# Reading an antibody interface on an HTH psq-type domain-containing protein

The surface this antibody covers is made of helices and a short loop on its target, an HTH psq-type domain-containing protein. One helical stretch presents charged side chains around an isoleucine. It leads into a loop of glycine, valine and serine, and a later helix adds two leucines and a tryptophan.

Target sequence: MAKKERYIKLDKDKVKEIADIKGVSTVTVYAALKFQTDSALAMLIRTWALSHGGKLFEEAENPYQNVVTL

Starting antibody Fv: VH: EVQLLESGGGLVQPGGSLRLSCAASGFTFSSYDMSWVRQAPGKGLEWVSSIYSGGGSTYYADSVKGRFTISRDNSKNTLYLQMNSLRAEDTAVYYCARNGGGDDGSGFAMDVWGQGTTVTVSS VL: QAVLTQPASLSASPGASASLTCTLRSGISVGDYLIYWYQQKPGSPPQYLLRYDVDSYKQQGSGVPSRFSGSKDASANAGILLISGLQSEDEADYYCMITRFSVLVFGGGTKLTVL

The two are predicted to dock like this:
């Protein structure tokens, strides 16, 4: 595991929206948001997500630190 | 050879129904999303409907929602369009199209088209 | 008000270039969209040409000559299909398309005449 794991949290509707716009599946979008891919498309998706309500989170070694319990 | 062949067009009165079929061959039909696109005489292309490769999700143009139903039978390599409550403005050539496998194996590029089947809705 | 607007016709000479525009209505930014292009010759179904978003995210259709290319004009809010080295067989109708809100939207088409 890297020192930090990153992901962008994005509303489900927005995930579907960018998948449609870029002509890909939501699986491809989620892979980009989890930083599992670094293609030109993945960068376009992440940039779009951060301007459409996406929030960047960094996970150390505990994935539960990003869980909202409210 | 990759092929799509539409059938089931014809002359029908307003309010009537038709069922279009599109027989696919030369590729793994169950791996591809599929679309219907129509073209009225002397007019441009109009997307009608699409269906996911597994058949679970369907999408429709506003002009046909509630009247048309897209379906597929992956065991028969066949795409269908059930058209009910037909109107004069539904008169067109109806094309079956394969949505292309994009960079991730999905996509909306219609990379294979059939020759079309003609639907005429007239009194 | 159409989502995509294309000029109805365009003429150009053999060997020249043609630039076909596909303008998105206001409120929809061309910079966000993957633009698909199709060619249709008389009596035939459409044929996929290419799709273009940015130079690093584009695709040429199978067997489509490299003299067909895509670009965008951000100031005009338009996708562009460029056809260089025009040949008589390029005379056809050309359609742009985008995907939006789970629907596919075609432009009205441009009839290209090669004189």
């Amino acid at each position: 595991m890297a020192k930090k794991e990153r992901y962008i949290k994005l509303d489900k509707d927005k995930v579907k929206e960018i998948a449609d716009i870029k002509g890909v599946s939501t699986v491809t979008v989620y892979a980009a948001l989890k930083f599992q891919t670094d293609s030109a498309l993945a960068m376009l998706i992440r940039t779009w997500a951060l301007s459409h309500g996406g929030k960047l989170f960094e996970e150390a070694e505990n994935p539960y630190q990003n869980v909202v319990t409210l | 050879e990759v092929q799509l062949l539409e059938s089931g067009g014809g002359l029908v009165q307003p309010g009537g129904s038709l069922r279009l079929s599109c027989a696919a061959s030369g590729f793994t039909f169950s791996s591809y999303d599929m679309s219907w696109v129509r073209q009225a005489p002397g007019k441009g292309l109009e997307w009608v409907s699409s269906i996911y490769s597994g058949g679970g999700s369907t999408y429709y143009a506003d002009s046909v929602k509630g009247r048309f139903t897209i379906s597929r039978d992956n065991s028969k390599n066949t795409l269908y369009l059930q058209m009910n409550s037909l109107r004069a403005e539904d008169t067109a050539v109806y094309y079956c199209a394969r949505n292309g496998g994009g960079d991730d194996g999905s996509g909306f590029a219609m990379d294979v088209w059939g020759q079309g089947t003609t639907v005429t809705v007239s009194s | 008000q159409a989502v995509l607007t294309q000029p109805a016709s365009l003429s150009a000479s053999p060997g020249a270039s043609a630039s076909l525009t596909c303008t998105l209505r206001s409120g929809i930014s061309v910079g966000d969209y993957l633009i698909y292009w199709y060619q249709q010759k008389p009596g035939s179904p459409p044929q996929y040409l290419l799709r273009y978003d940015v130079d690093s995210y584009k695709q040429q259709g199978s067997g489509v000559p490299s003299r067909f290319s895509g670009s965008k004009d951000a100031s005009a809010n338009a996708g562009i299909l460029l056809i260089s080295g025009l040949q008589s067989e390029d005379e056809a109708d050309y359609y742009c398309m985008i995907t939006r809100f789970s629907v596919l939207v075609f432009g009205g088409g441009t009839k290209l005449t090669v004189l």

Every structure and outcome here is a prediction, and none rests on measurement. Binder residues are marked HC for heavy chain or LC for light chain, and unmarked residues belong to the target. Numbering is sequential along each chain.

Each variant is made from, and compared with, the best design so far, called the reference. The starting Fv is the first reference.

## LC tyrosine 57 to methionine

Would this variant be predicted to bind the target less well than the reference? Yes, far less well.

In CDR-L2, LC Tyr57 hydrogen-bonds to the backbone of target Lys22 and rests against Leu41 and Leu44. With methionine, the binder has no reliable placement on the target. Methionine is hydrophobic but lacks both the ring and the hydroxyl, which suggests that this site needs tyrosine's particular shape and chemistry.

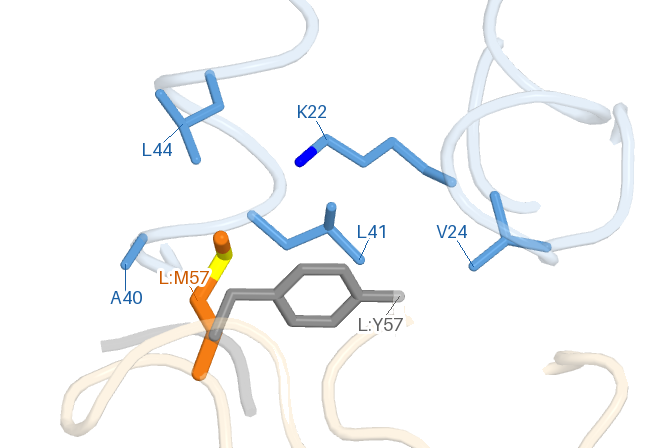
LC tyrosine 57 (gray) to methionine (orange), with target Lys22, Val24, Ala40, Leu41 and Leu44 in blue. In every panel, a dashed line is a polar contact in that particular model; the description keeps to bonds found in a majority of the models.

## LC serine 102 to threonine

Weaker or stronger in the prediction: the binder with threonine here? Much weaker.

LC Ser102, in CDR-L3, hydrogen-bonds to target Asp20 through both its backbone and its side chain. Threonine keeps a hydroxyl, yet the modelled complex becomes uncertain. Its extra methyl group may crowd the site or turn the hydroxyl away.

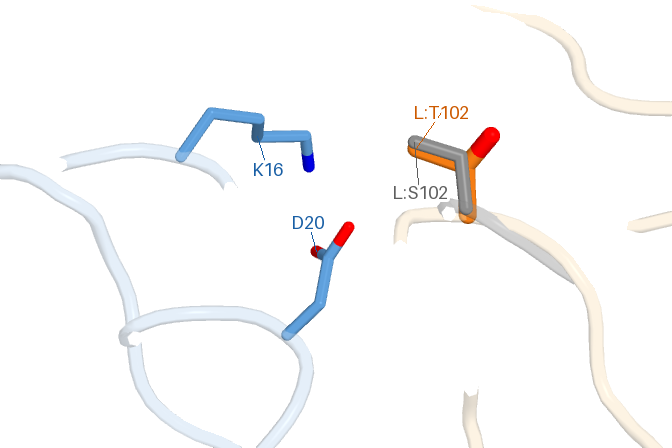
LC serine 102 to threonine, overlaid beside target Lys16 and Asp20.

## HC serine 106 to aspartate

Is this variant expected to be worse at binding than the reference? Yes, far worse.

HC Ser106, in CDR-H3, hydrogen-bonds to the backbone of target Ser25. The aspartate variant settles into no dependable binding position. A larger, charged side chain is probably hard to accommodate so close to the target loop.

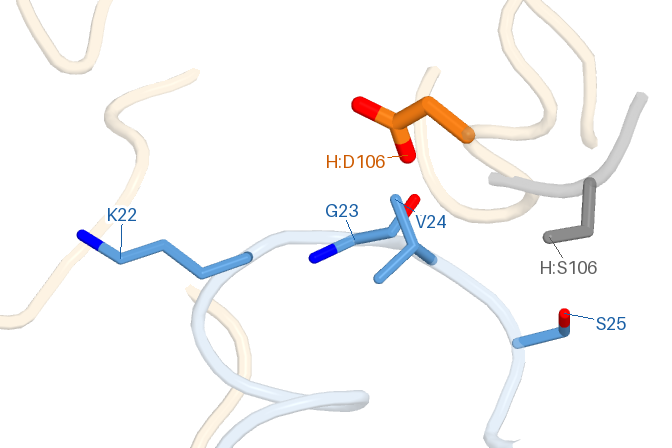
HC serine 106 to aspartate, overlaid beside target Lys22, Gly23, Val24 and Ser25.

## LC tyrosine 33 to asparagine

Does this variant lose or gain predicted affinity relative to the reference? It loses affinity.

LC Tyr33, in CDR-L1, lies against target Ile21. The variant's placement is too uncertain to assign new contacts, but a short, polar amide is likely a poor substitute for a broad ring over a hydrophobic side chain.

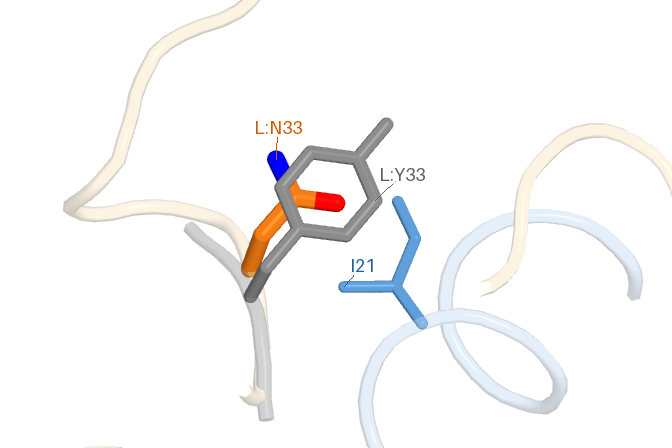
LC tyrosine 33 to asparagine, next to target Ile21.

## HC tyrosine 59 to tryptophan

Would this variant be preferred over the reference for engaging the target? No, the reference is predicted to bind far better.

HC Tyr59, in CDR-H2, only grazes target Lys16, yet with tryptophan the binder cannot be placed with confidence. So light a contact does not explain so large a loss.

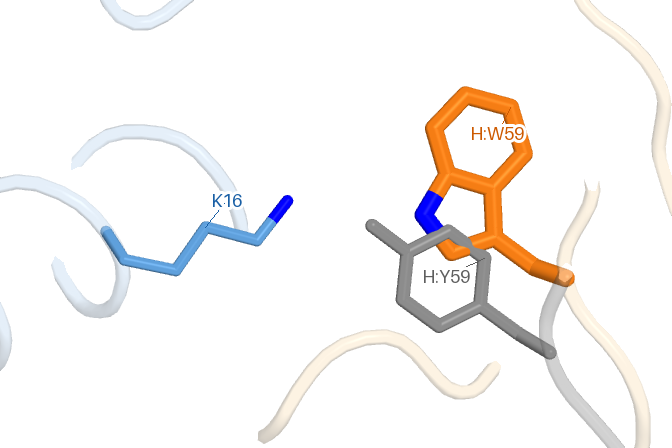
HC tyrosine 59 to tryptophan, near target Lys16.

## LC threonine 99 to valine

Would the valine variant be expected to bind less well than the reference? No, it is predicted to bind far better, and it becomes the reference.

At this CDR-L3 position, both side chains sit against target Asp20. Valine keeps threonine's branched shape but has a methyl in place of the hydroxyl. Elsewhere, a hydrogen bond appears between the backbones of LC Leu34 and target Ile21. The nonpolar side chain may help the light-chain loops seat more closely.

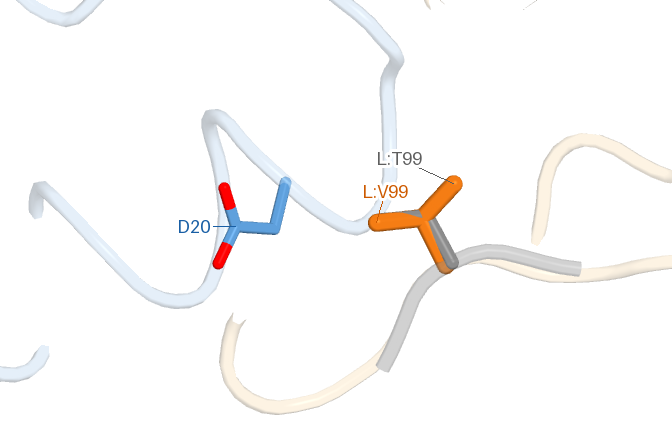
LC threonine 99 to valine, beside target Asp20.

## LC tyrosine 57 to tryptophan

Weaker or stronger, as modelled: the binder with tryptophan here? Much weaker.

LC Tyr57 now touches target Lys22, Leu41 and Leu44. Tryptophan preserves the hydrogen bond to the Lys22 backbone but leans on Val24 and Leu41. Meanwhile, HC Asp104 loses its hydrogen bonds to target Ser25 and Thr28, and HC Ser106 loses its bond to the Ser25 backbone. The larger ring appears to disturb the fit of both chains.

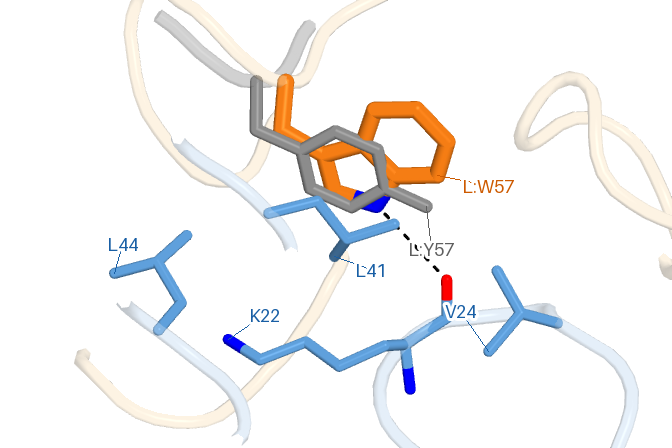
LC tyrosine 57 to tryptophan, among target Lys22, Val24, Leu41 and Leu44.

## LC aspartate 32 to asparagine

Is this variant predicted to be worse at binding than the reference? Yes, by a wide margin.

LC Asp32, in CDR-L1, hydrogen-bonds through its backbone to target Lys22, and it both touches and hydrogen-bonds to Trp48. Asparagine yields no trustworthy arrangement of the complex. Since the two are similar in size, the negative charge or the second acceptor oxygen probably matters.

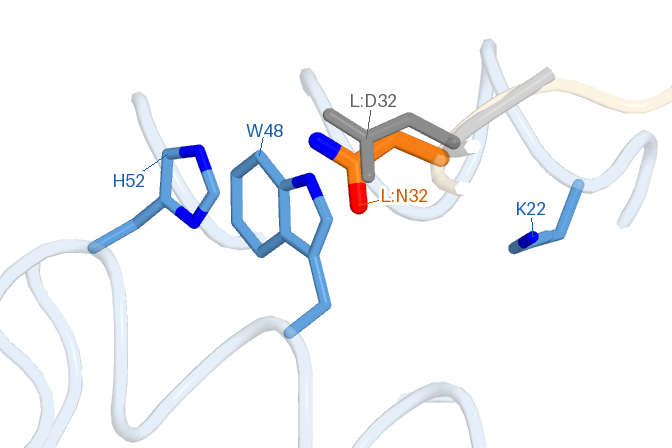
LC aspartate 32 to asparagine, with target Lys22, Trp48 and His52.

## LC leucine 34 to methionine

Can you tell whether this variant loses or gains computed affinity? It loses a great deal.

LC Leu34, in CDR-L1, makes a backbone-to-backbone hydrogen bond with target Ile21 and presses against Lys22. Methionine keeps the bond but gives up the packing. Leucine's branched end may fit lysine's hydrocarbon stem better than a flexible, unbranched chain does.

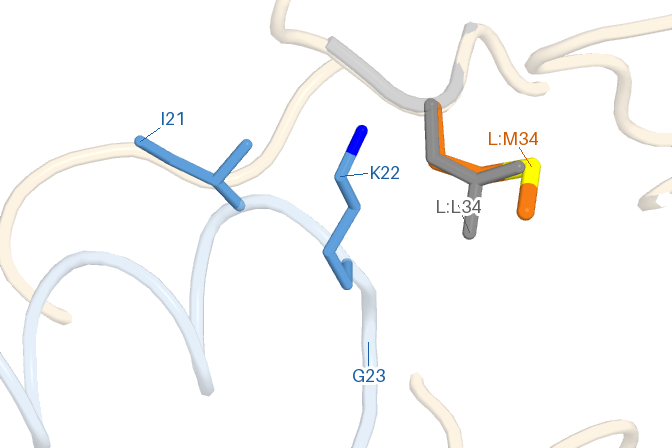
LC leucine 34 to methionine, with target Ile21, Lys22 and Gly23.

## LC serine 102 to valine

Would the predictions prefer this variant for engaging the target? No, they strongly favor the reference.

Valine cannot make the side-chain hydrogen bond that LC Ser102 offers target Asp20, and the binder's position becomes unclear. Threonine also fares badly despite its hydroxyl, so branching next to the backbone may be a shared problem.

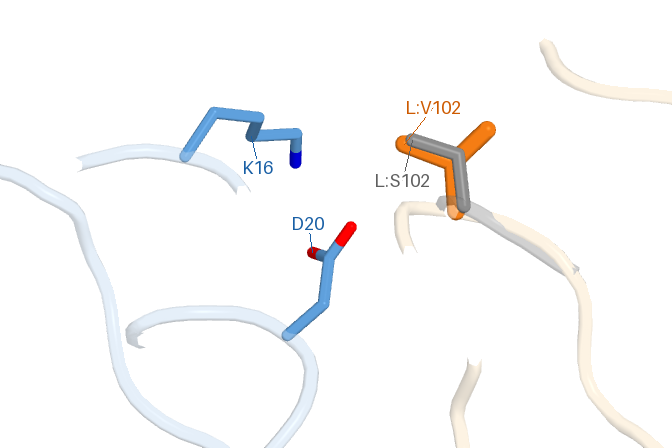
LC serine 102 to valine, overlaid beside target Lys16 and Asp20.

## HC serine 106 to glycine

Would this variant be predicted to bind less well than the reference? No, it would bind better, and the mutation is carried forward alongside LC Val99.

Serine's hydrogen bond to the backbone of target Ser25 disappears, and glycine merely brushes Gly23, so the contacts do not explain the gain. Taken with the aspartate result, it suggests that this position benefits from minimal bulk or greater backbone freedom.

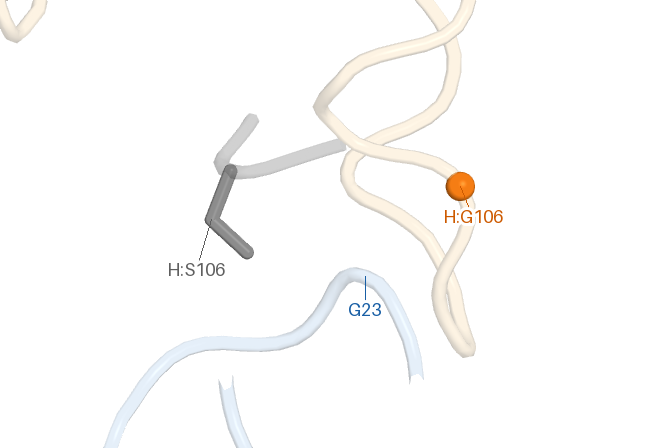
HC serine 106 to glycine, overlaid beside target Gly23.

## HC glycine 107 to arginine

Weaker or stronger, by prediction: the binder with arginine here? Stronger, and this variant becomes the reference.

In CDR-H3, HC Gly107 shares a backbone-to-backbone hydrogen bond with target Gly23. Arginine trades that bond for packing against Gly23 and Val24, while HC Asp103 gains a hydrogen bond to target Thr28. The arginine forms no salt bridge with the target, so its reach along the loop may matter more than its charge.

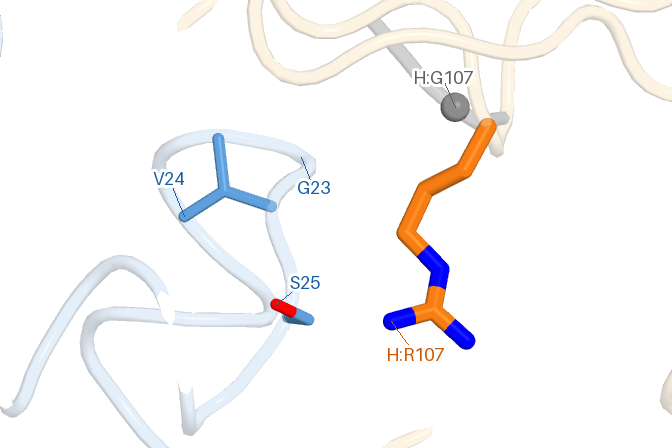
HC glycine 107 to arginine, with target Gly23, Val24 and Ser25.

## LC glycine 31 to aspartate

Is this variant worse at binding than the reference? No, it is predicted to be about equivalent, and the mutation is not kept.

Either residue at this CDR-L1 position makes only glancing contact with target Lys22, and aspartate forms no salt bridge to it. A new hydrogen bond between the backbones of HC Gly105 and target Gly23 brings no evident net benefit.

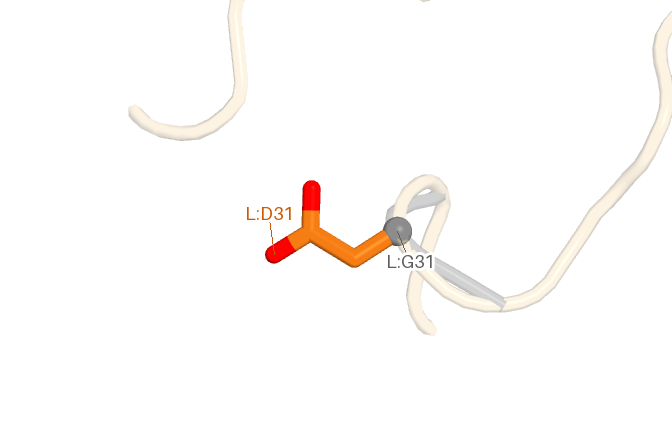
LC glycine 31 to aspartate, with no target residue close enough to be drawn.

## HC arginine 107 to asparagine

Does this variant lose or gain modelled affinity relative to the reference? It loses heavily.

Where HC Arg107 lies along target Gly23 and Val24, asparagine scarcely reaches Gly23. This supports the inference that a side chain here needs length to cover the loop.

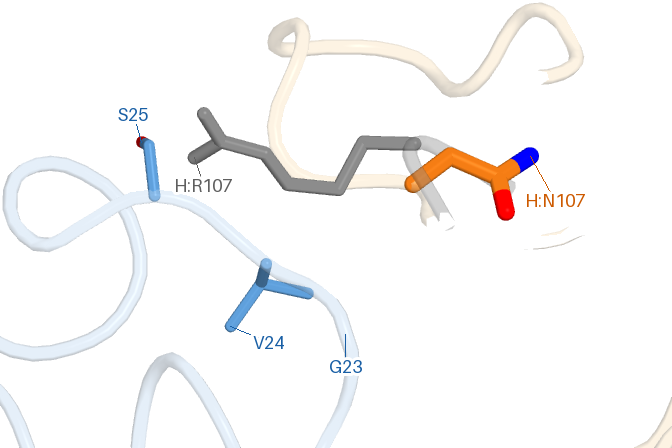
HC arginine 107 to asparagine, with target Gly23, Val24 and Ser25.

## LC leucine 34 to methionine, on the current reference

With HC Gly106 and HC Arg107 in place, would the methionine variant be preferred for engaging the target? No, the reference is expected to bind better.

This time both the backbone bond to target Ile21 and the packing against Lys22 fade to faint contacts. HC Asp103 gains packing against target Val24 and a hydrogen bond to the Ser25 backbone, and HC Gly105 gains a backbone bond with target Gly23. These additions apparently do not make up for leucine's fit.

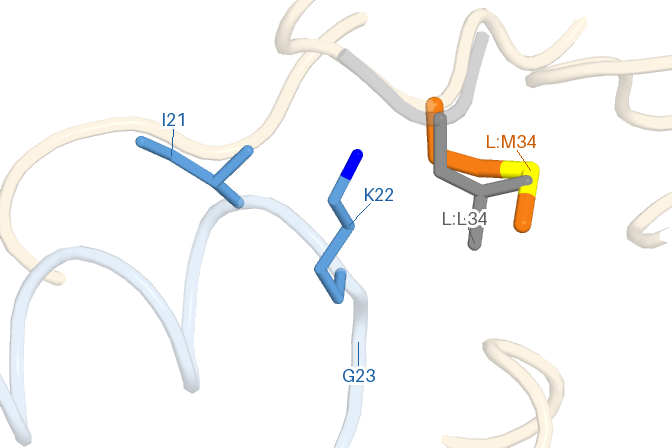
LC leucine 34 to methionine, beside target Ile21, Lys22 and Gly23.

## LC leucine 34 to glutamine

Would this variant be predicted to bind less well than the reference? Yes, less well.

Glutamine hydrogen-bonds to the backbone of target Lys22 but loses leucine's packing there and the backbone bond with Ile21. HC Asp103 picks up contact with target Val24 and hydrogen bonds to the backbone and side chain of Ser25. As with methionine, new contacts seem unable to replace a snug, branched hydrophobic side chain.

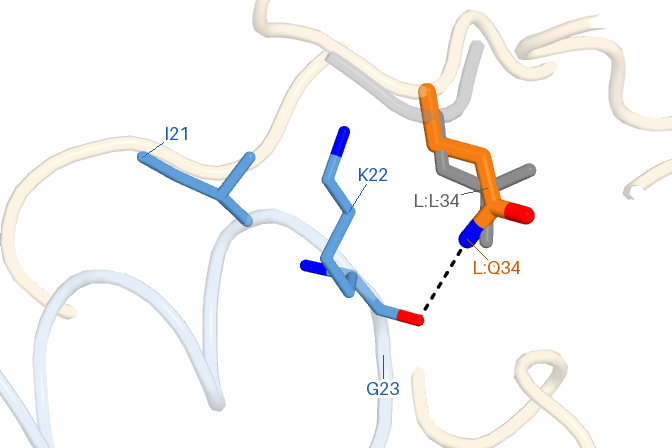
LC leucine 34 to glutamine, with target Ile21, Lys22 and Gly23.

## The resulting design

The best design carries three mutations: LC threonine 99 to valine, HC serine 106 to glycine and HC glycine 107 to arginine. It is predicted to bind far better than the starting Fv, and its interface is modelled with confidence.

Its sequence: VH: EVQLLESGGGLVQPGGSLRLSCAASGFTFSSYDMSWVRQAPGKGLEWVSSIYSGGGSTYYADSVKGRFTISRDNSKNTLYLQMNSLRAEDTAVYYCARNGGGDDGGRFAMDVWGQGTTVTVSS VL: QAVLTQPASLSASPGASASLTCTLRSGISVGDYLIYWYQQKPGSPPQYLLRYDVDSYKQQGSGVPSRFSGSKDASANAGILLISGLQSEDEADYYCMIVRFSVLVFGGGTKLTVL

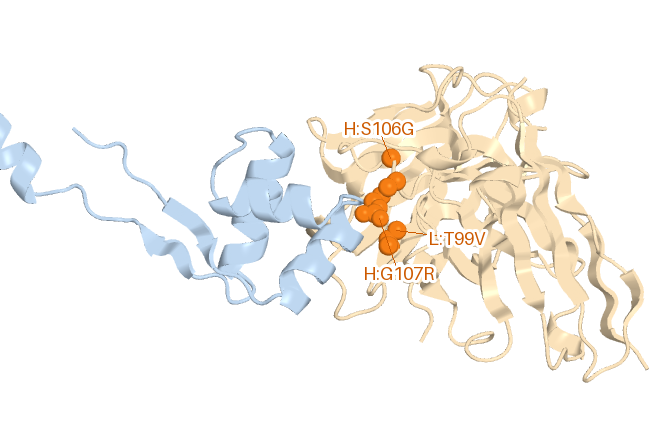
The whole complex, with the target in pale blue, the binder in pale orange and the side chains that differ from the start as orange spheres.

## What this target wants from a binder

The predictions favor a light chain fitted closely around target Lys22. LC Asp53 supplies a salt bridge to it, LC Leu34 adds branched hydrophobic packing, and LC Tyr57 bonds to its backbone while covering Leu41 and Leu44. Nearby, they favor the carboxylate of LC Asp32 beside target Trp48 and the ring of LC Tyr33 over Ile21. At target Asp20, they prefer nonpolar LC Val99 together with the small hydrogen-bonding LC Ser102.

Along the target loop, they favor glycine at HC 106 and a long side chain, arginine, at HC 107. HC Asp103, HC Phe108, LC Val54 and LC Phe101 also contact the target, but their preferences, like that of LC Asp53, are untested.

The predictions argue against threonine or valine at LC 102, methionine or glutamine at LC 34, and methionine or tryptophan at LC 57. They also disfavor aspartate at HC 106, tryptophan at HC 59, and asparagine at LC 32, LC 33 or HC 107. On this surface, they tend to reward a well-fitting side chain more than an added hydrogen bond.